The target is a TonB-dependent receptor from Bacteroidota, possibly just one domain of it.

Target sequence: MKRILFSMALIFFVFTGFTKNENEKSDVAADNKLAVVDLSGIITDEKTGELLVGVEVCLKGTEQKTYTDFDGRFSFKNVKKGNYDIVSSYISYEKQLVKNVQADQTKNQLEIKLQASN

Starting nanobody, numbered sequentially rather than by an antibody scheme: QVQLVESGGGLVQAGGSLRLSCAASGYNSNFYEMGWFRQAPGKEREGVAAMDSSERVTLYADSVKGRFTISRDKGKNTVYLQMDSLKPEDTATYYCAADREWRGLSDFEQWGQGTQVTVSS

In silico complex, binder last:
């Protein structure tokens, strides 16, 4: 009667040894996520160039939302560094998705044009 | 095989204007994002401006906001950079870049050869 004993114990101890490398990677990732920046832009009508006031702007992957001011500007404060999708919503306009917006220290300025619904 | 070809660089006096253009050609040259980067001697390459294929989403480096305008030719894989109120600090090699995804002003998959812009004081 053959009993096949798999050396499964060796496999799990080998994988435990790799946690040290993950700690180094985790430390770098934690530093990036702890750094916060502001993310801002301006929203206008695609056809007229008119500044759009009161546009709802959602930072996906967070619970943050804001609205454009009287200058058509929006800003998110204290955003953890990373990539985010942004959705702009306004009555009588098509929603505008902006994918992979980088929140970093380069202070890049986002300009979004909304297309009116017919 | 995709090819990006820049044109419109040159020598201009401070306060002047230039218009760069970049045409994408070849198989699978229908890009979602096109943009402009620049590199001055002894400096790292930096993003300047980018635009999506719908022409509704634009990103500018803070240093060029209000002076530079990116645009695209709808139906042609061509991107432009109108550079107004040029400063000596704008002197650099300008690169066209394109990607099938939105990268903002980060790493792109396709790059042109560059065109020189020199702004004299």
């Amino acid at each position: 009667m053959k009993r096949i004993l798999f050396s499964m114990a060796l496999i799990f101890f080998v994988f435990t040894g790799f946690t040290k490398n993950e700690n180094e990677k985790s430390d770098v990732a934690a530093d990036n996520k702890l750094a916060v920046v502001d993310l801002s832009g301006i929203i206008t009508d695609e056809k007229t160039g008119e500044l759009l006031v009161g546009v709802e702007v959602c930072l996906k992957g967070t619970e943050q939302k804001t609205y454009t001011d009287f200058d058509g500007r929006f800003s998110f404060k204290n955003v953890k560094k990373g990539n985010y999708d942004i959705v702009s919503s306004y009555i009588s306009y098509e929603k505008q998705l902006v994918k992979n917006v980088q929140a970093d220290q380069t202070k890049n300025q986002l300009e979004i044009k909304l297309q009116a619904s017919n | 095989q995709v090819q990006l070809v820049e044109s419109g660089g040159g020598l201009v006096q401070a306060g002047g204007s230039l218009r760069l253009s970049c045409a994408a050609s070849g198989y699978n040259s229908n890009f979602y994002e096109m943009g402009w980067f620049r590199q001055a001697p002894g400096k790292e390459r930096e993003g300047v401006a980018a635009m999506d294929s719908s022409e509704r989403v634009t990103l500018y480096a803070d240093s060029v906001k209000g002076r530079f305008t990116i645009s695209r030719d709808k139906g042609k894989n061509t991107v432009y950079l109108q550079m107004d109120s040029l400063k000596p600090e704008d002197t650099a090699t300008y690169y066209c870049a394109a990607d099938r995804e939105w990268r903002g002003l980060s790493d792109f998959e396709q790059w042109g050869q560059g065109t020189q812009v020199t702004v004299s004081s």

All structures and outcomes here are computed, so they are plausible predictions that no measurement has verified.

Q: The binder's T58, in CDR2, makes a backbone-to-backbone hydrogen bond with target E111. What is the predicted verdict on T58I: tighter, looser or the same binding?

A: Tighter, so this variant becomes the running best. I58 keeps the bond and packs against target E111 and K113, although binder L59 loses contact with target Q109. Isoleucine probably retains threonine's strand-friendly branching while offering more nonpolar surface to the stems of those charged side chains.

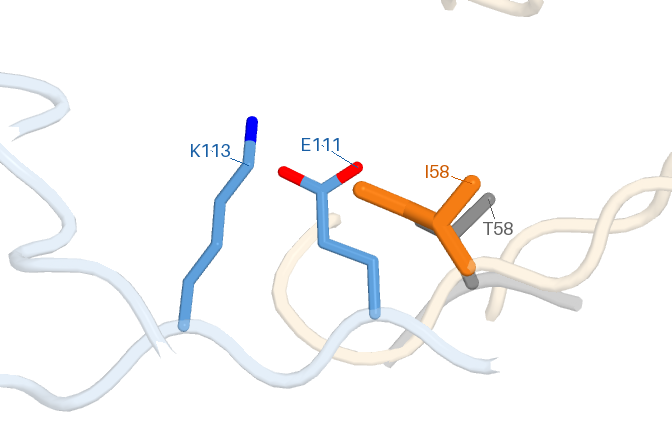
T58I beside target E111 and K113, with the old side chain gray, the new one orange and target residues blue. The close-ups each come from a single predicted structure, whose polar contacts are dashed; only those that persist from model to model count as bonds in the text.

Q: Binder I58 now lies against target E111 and K113. How does I58N alter predicted recognition of the target?

A: Recognition worsens greatly. N58 keeps the backbone bond and adds another hydrogen bond to E111, but its packing disappears and the pose shifts. The extra polar contact seems a poor exchange for a branched side chain that packs.

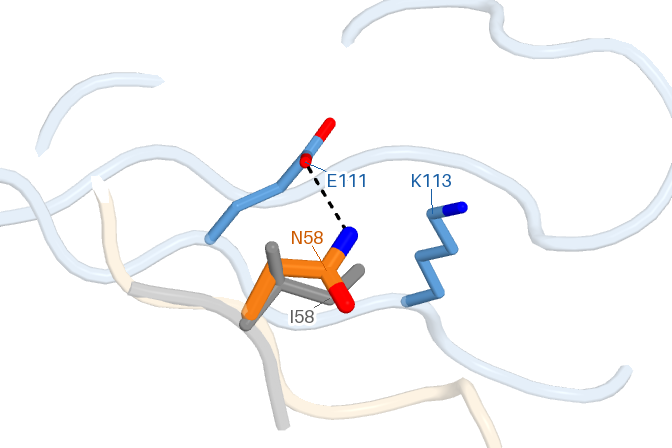
I58N near target E111 and K113, with the old binder laid onto the new pose.

Q: Binder V57 rests on target V98, while in CDR3, L105 grazes target N108 and S106 grazes target Q102. If we swap in V57L, L105K and S106R, is the binder expected to hold on differently?

A: Yes, it is predicted to lose much of its hold, and no reliable pose emerges. A longer side chain at 57 or the added positive charges could be responsible, but their effects cannot be separated.

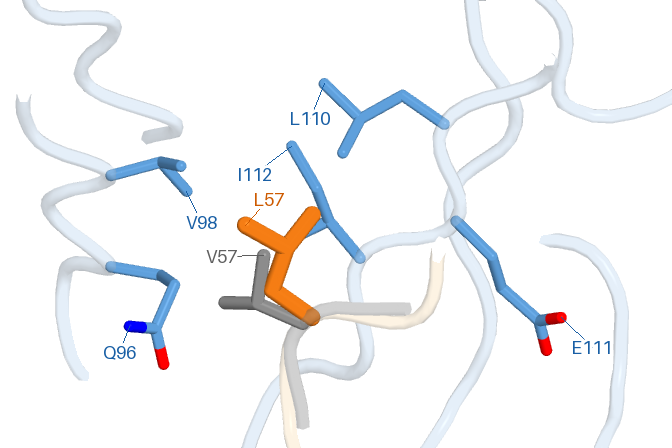
V57L overlaid on the earlier pose, with target Q96, V98 and L110 to I112.

Q: Binder R56, in CDR2, packs against target E46 and K113, forms a salt bridge with E46, pairs backbones with K113 and hydrogen-bonds to Q115. Is R56F predicted to be the better binder?

A: No, it is predicted to be far worse, with no dependable placement on the target. Phenylalanine supplies neither the charge nor the side-chain hydrogen bonds, and its rigid ring may fit poorly here.

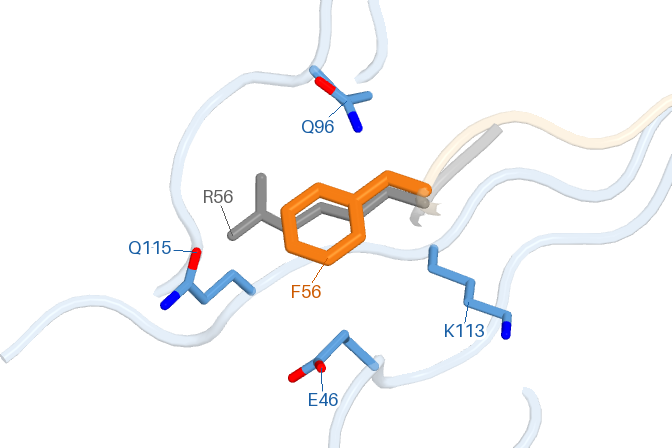
R56F with target E46, Q96, K113 and Q115.

Q: Glutamine is polar and flexible. What is the expected affinity change when R56Q replaces the binder arginine that contacts target E46, K113 and Q115?

A: A large decrease, and the pose becomes uncertain. Glutamine can donate hydrogen bonds, but it is shorter and neutral, so polarity alone appears insufficient.

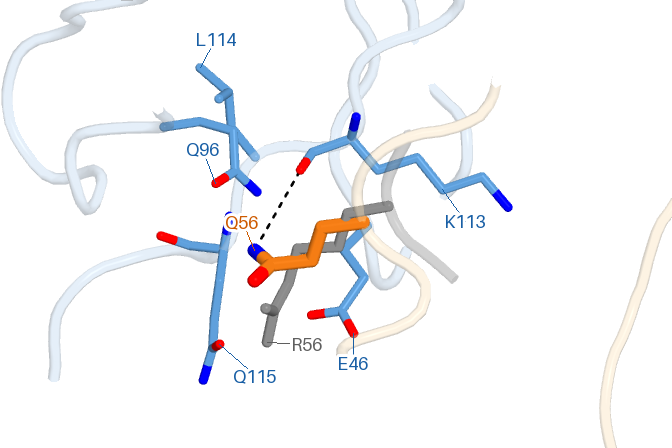
R56Q with target E46, Q96 and K113 to Q115.

Q: Binder R56 bridges to target E46, while R103 and L105 in CDR3 only brush target Q102 and N108, respectively. Is predicted binding tighter, looser or the same with R56Y, R103V and L105Y?

A: Much looser, without a convincing pose. Losing R56 is a plausible cause, given the single substitutions there, though the CDR3 changes may contribute.

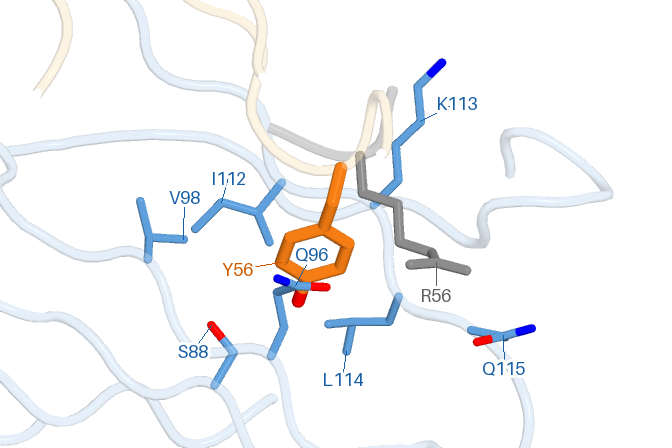
R56Y overlaid on the earlier pose, with target S88, Q96, V98 and I112 to Q115.

Q: In CDR2, binder S54 skims target E46, R56 forms its salt bridge there, and V57 sits on target V98. How do S54P, R56Q and V57A together alter modelled recognition?

A: Recognition worsens sharply, and the binder has no well-defined position. R56Q does this by itself, so we learn little about stiffening the loop with proline or shrinking residue 57.

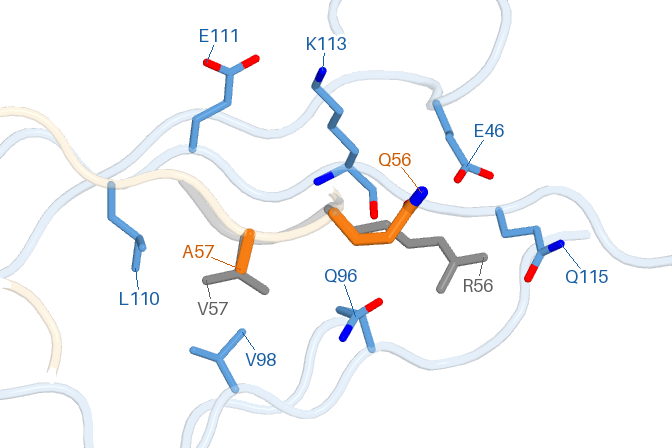
R56Q and V57A overlaid on the earlier pose, among target residues including E46, V98, K113 and Q115.

Q: Binder L59, in CDR2, nestles against target N108 and L110. If we swap in L59Y, does the predicted hold change?

A: Yes, it is predicted to weaken greatly. Y59 touches the same two residues, so the contacts do not explain the loss. Perhaps the bulky ring and its hydroxyl sit less comfortably beside L110 than leucine does.

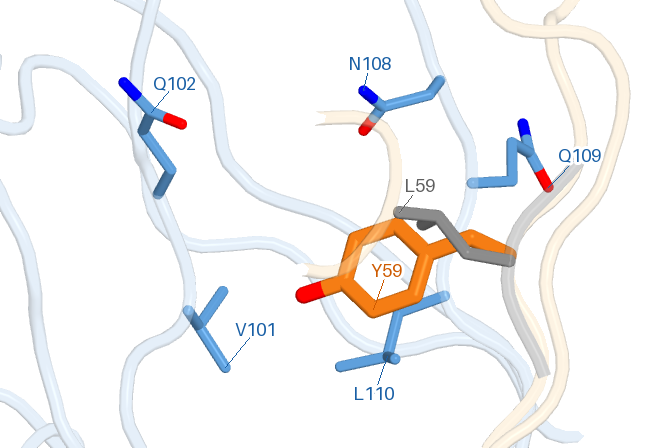
L59Y with target V101, Q102 and N108 to L110.

Q: Asparagine is close to leucine in size. Is L59N, at the binder's contact with target N108 and L110, predicted to make the better binder?

A: No, it is predicted to be much worse, and no trustworthy pose remains. An amide is probably a poor partner for the nonpolar L110, which suggests that chemistry matters here as well as size.

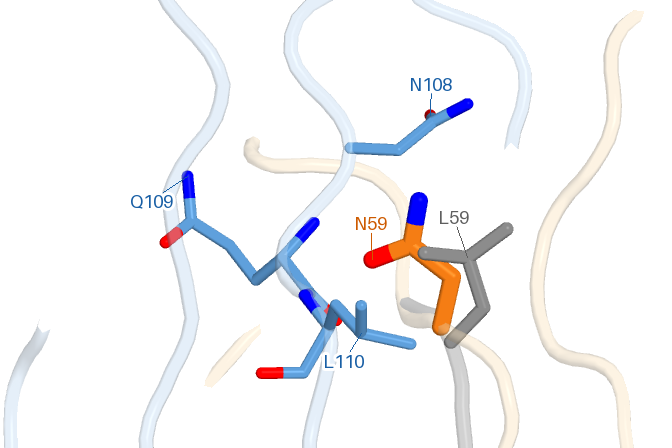
L59N overlaid on the earlier pose, with target N108, Q109 and L110.

Q: Binder E55, in CDR2, lightly touches target K113, R56 pairs with target E46, and I58 packs on target E111 and K113. What affinity change is expected from E55D, R56D and I58V?

A: A steep decrease, with the pose unresolved. R56D would put a negative charge near E46, plausibly turning attraction into repulsion. The two milder substitutions cannot be judged in this company.

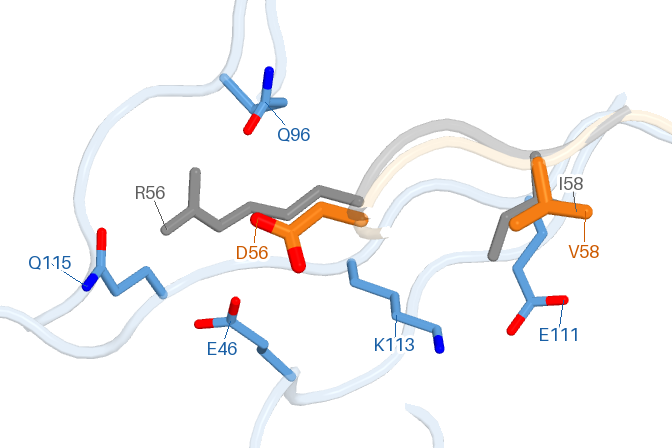
R56D and I58V overlaid on the earlier pose, with target E46, Q96, E111, K113 and Q115.

Q: Back at binder L59, which contacts target N108 and L110, what is the predicted verdict on L59F: tighter, looser or the same?

A: Looser, though by less than with tyrosine. F59 keeps both contacts and also reaches target V101, so touching more residues does not guarantee a gain. The variants here suggest a preference for a nonpolar side chain of leucine's shape.

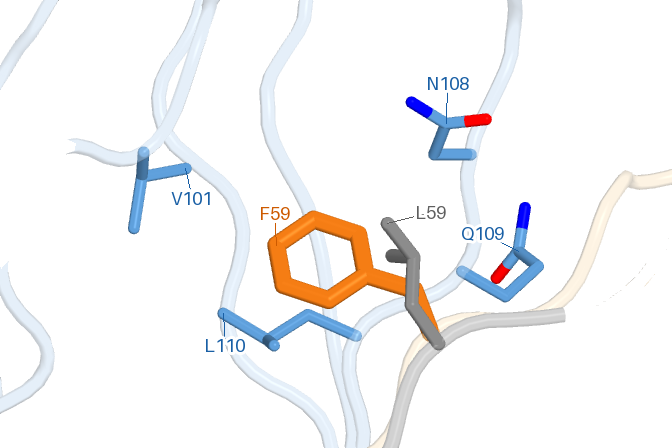
L59F with target V101, N108, Q109 and L110.

Q: Histidine can hydrogen-bond and sometimes carries a charge. How does R56H, at the binder's contact with target E46, K113 and Q115, alter predicted recognition?

A: Recognition becomes far worse, and the model cannot place the binder reliably. Histidine is short and mostly uncharged at neutral pH, so it probably cannot reproduce the salt bridge.

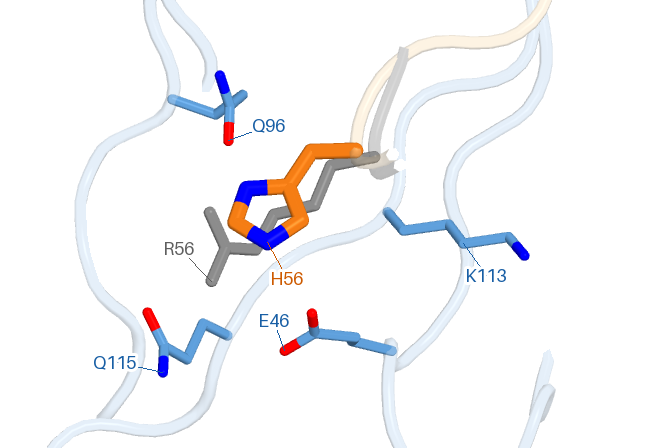
R56H overlaid on the earlier pose, with target E46, Q96, K113 and Q115.

Q: Binder I58 packs between an acid and a base, target E111 and K113. If we swap in I58D, is the binder expected to hold on differently?

A: Yes, its predicted hold largely gives way, leaving no clear pose. Aspartate might attract K113, but it would also face E111's negative charge. Like asparagine, it lacks the branched nonpolar surface this position seems to prefer.

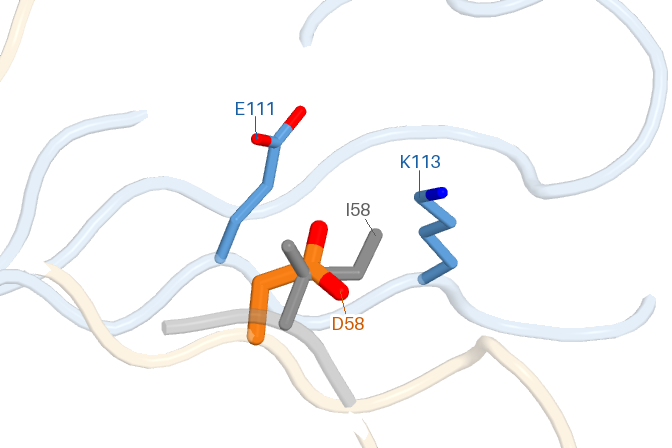
I58D with target E111 and K113.

Q: Binder E55 makes only glancing contact with target K113. Is the E55G variant predicted to be the better binder?

A: Yes, it is predicted better, and E55G joins T58I in the running best. G55 still only skims K113, while binder R103 gains a backbone hydrogen bond to target Q102. The local contacts do not explain the gain, though glycine may let CDR2 turn with less strain.

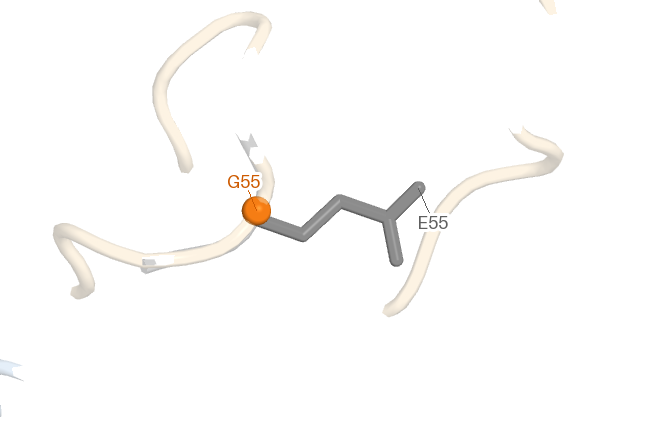
E55G, with no target residue close enough to be drawn.

Q: In the binder's CDR3, E101 has no steady target contact and G104 brushes target Q102. R103 makes its backbone bond to Q102 and lies near the like-charged target R3. What affinity change is expected from E101Y, R103K and G104R?

A: A large decrease, with no credible pose. Replacing glycine may restrict the loop, and the added net positive charge may be unwelcome near R3, but no single substitution can be blamed.

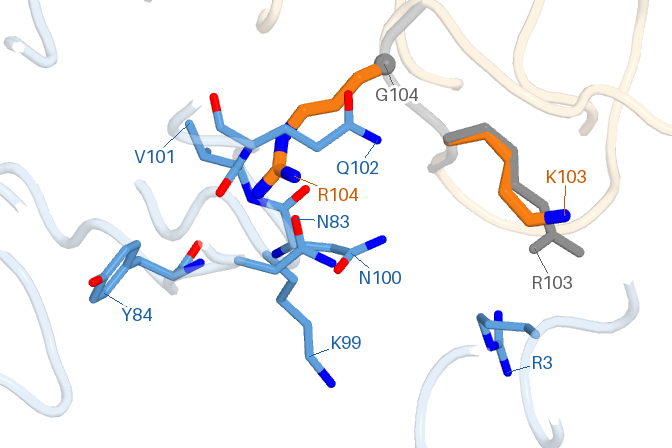
G104R and R103K overlaid on the earlier pose, among target residues including R3 and K99 to Q102.

Q: Now take binder R103 alone, bonded to target Q102 and close to target R3. Is predicted binding tighter, looser or the same with R103H?

A: Looser. H103 has no steady contact with the target, so the bond to Q102 goes along with the like-charge pairing. Any relief from repulsion is apparently outweighed, perhaps because histidine changes how the loop sits.

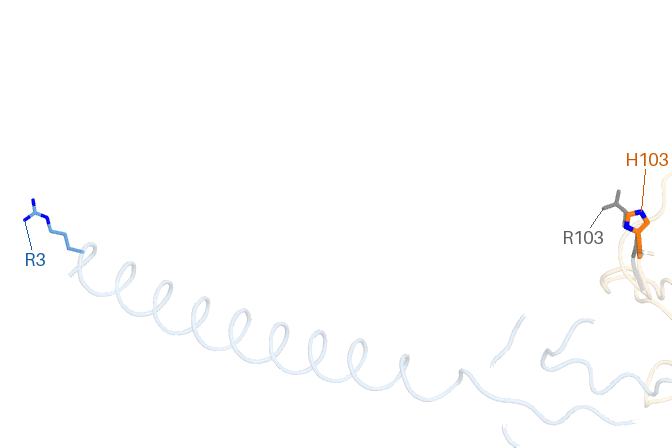
R103H with target R3.

Q: In the running best, binder R56 keeps its contacts with target E46 and K113 and hydrogen-bonds to target Q96. How does R56L alter predicted recognition?

A: Recognition worsens, though a defined pose survives. L56 packs against E46, K113 and Q115 and keeps the backbone bond to K113, but loses the salt bridge and the bond to Q96. Leucine seems to mimic arginine's hydrocarbon stem without replacing its charged tip.

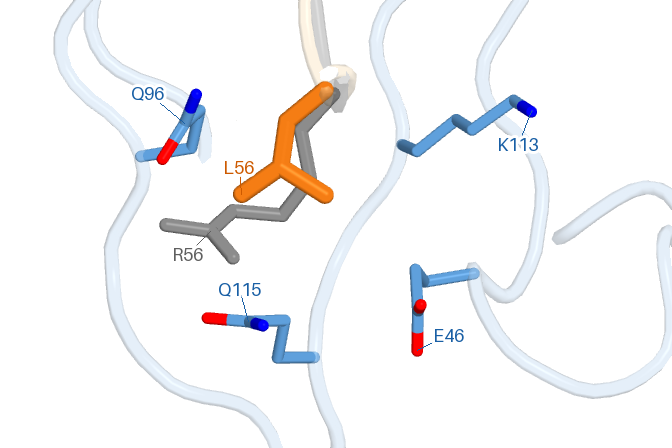
R56L with target E46, Q96, K113 and Q115.

Q: Binder N30 and E33, in CDR1, have no steady target contacts, while S106 hydrogen-bonds to target Q102. If we swap in N30D, E33D and S106E, is the binder expected to hold on differently?

A: Yes, it is predicted to hold on better, and all three enter the running best. D30 and D33 still make no steady contact, and E106 merely grazes Q102, so the contacts offer no explanation. Added negative charge might suit the target's lysine-bearing loops, but no substitution can take the credit alone.

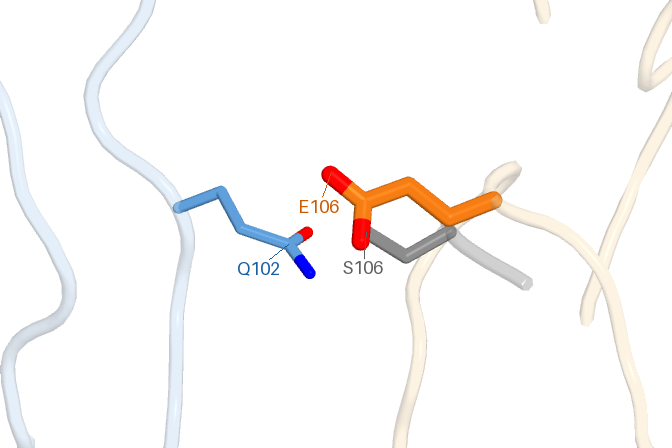
S106E with target Q102.

Q: On this background, binder R56 bridges to target E46, pairs backbones with K113 and hydrogen-bonds to Q115. Is R56Y on its own predicted to be the better binder?

A: No, it is predicted far worse, and the pose is again in doubt. As with phenylalanine and histidine, a ring appears unable to stand in for arginine's flexible stem and charge, even with a hydroxyl attached.

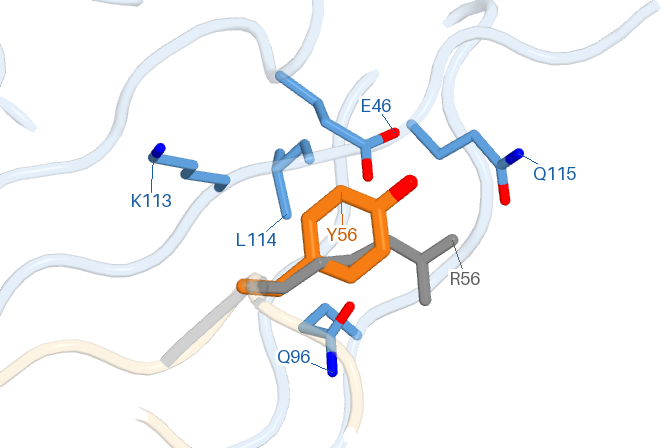
R56Y overlaid on the earlier pose, with target E46, Q96 and K113 to Q115.

The best design overall carries N30D, E33D, E55G, T58I and S106E. It is predicted to bind far better than the starting nanobody, and its interface is modelled with confidence.

Final sequence: QVQLVESGGGLVQAGGSLRLSCAASGYNSDFYDMGWFRQAPGKEREGVAAMDSSGRVILYADSVKGRFTISRDKGKNTVYLQMDSLKPEDTATYYCAADREWRGLEDFEQWGQGTQVTVSS

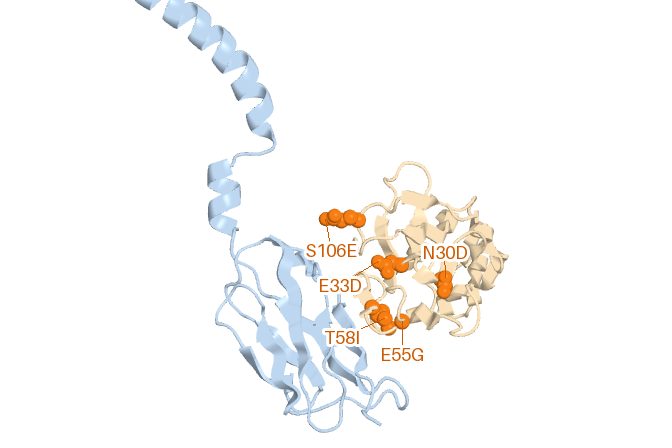
The final complex, with the target pale blue, the binder pale orange and side chains that differ from the start as orange spheres.

The predictions favor a binder that lines up along the target's strand from Q109 to K113, with backbone hydrogen bonds from binder R56 to K113, I58 to E111 and Y60 to Q109. Around this core, binder V57 rests on target V98, framework D62 and K65 touch target K107 and Q109, and CDR3's W102 and R103 make backbone bonds to target N100 and Q102.

At binder position 56, they favor arginine, which both packs and forms a salt bridge with target E46. At 58 they favor branched, nonpolar isoleucine, although its side-chain packing is no longer evident in the final model. At 59 they favor leucine against target N108 and L110. Glycine suits 55, arginine beats histidine at 103, and the acidic substitutions at 30, 33 and 106 are supported only as a group.

The changes to avoid, on these predictions, are replacing R56, especially with a ring or glutamine, putting asparagine or aspartate at 58, and putting an aromatic ring or asparagine at 59. Both variants that add positive charge to CDR3 also fare badly, though each carries other changes.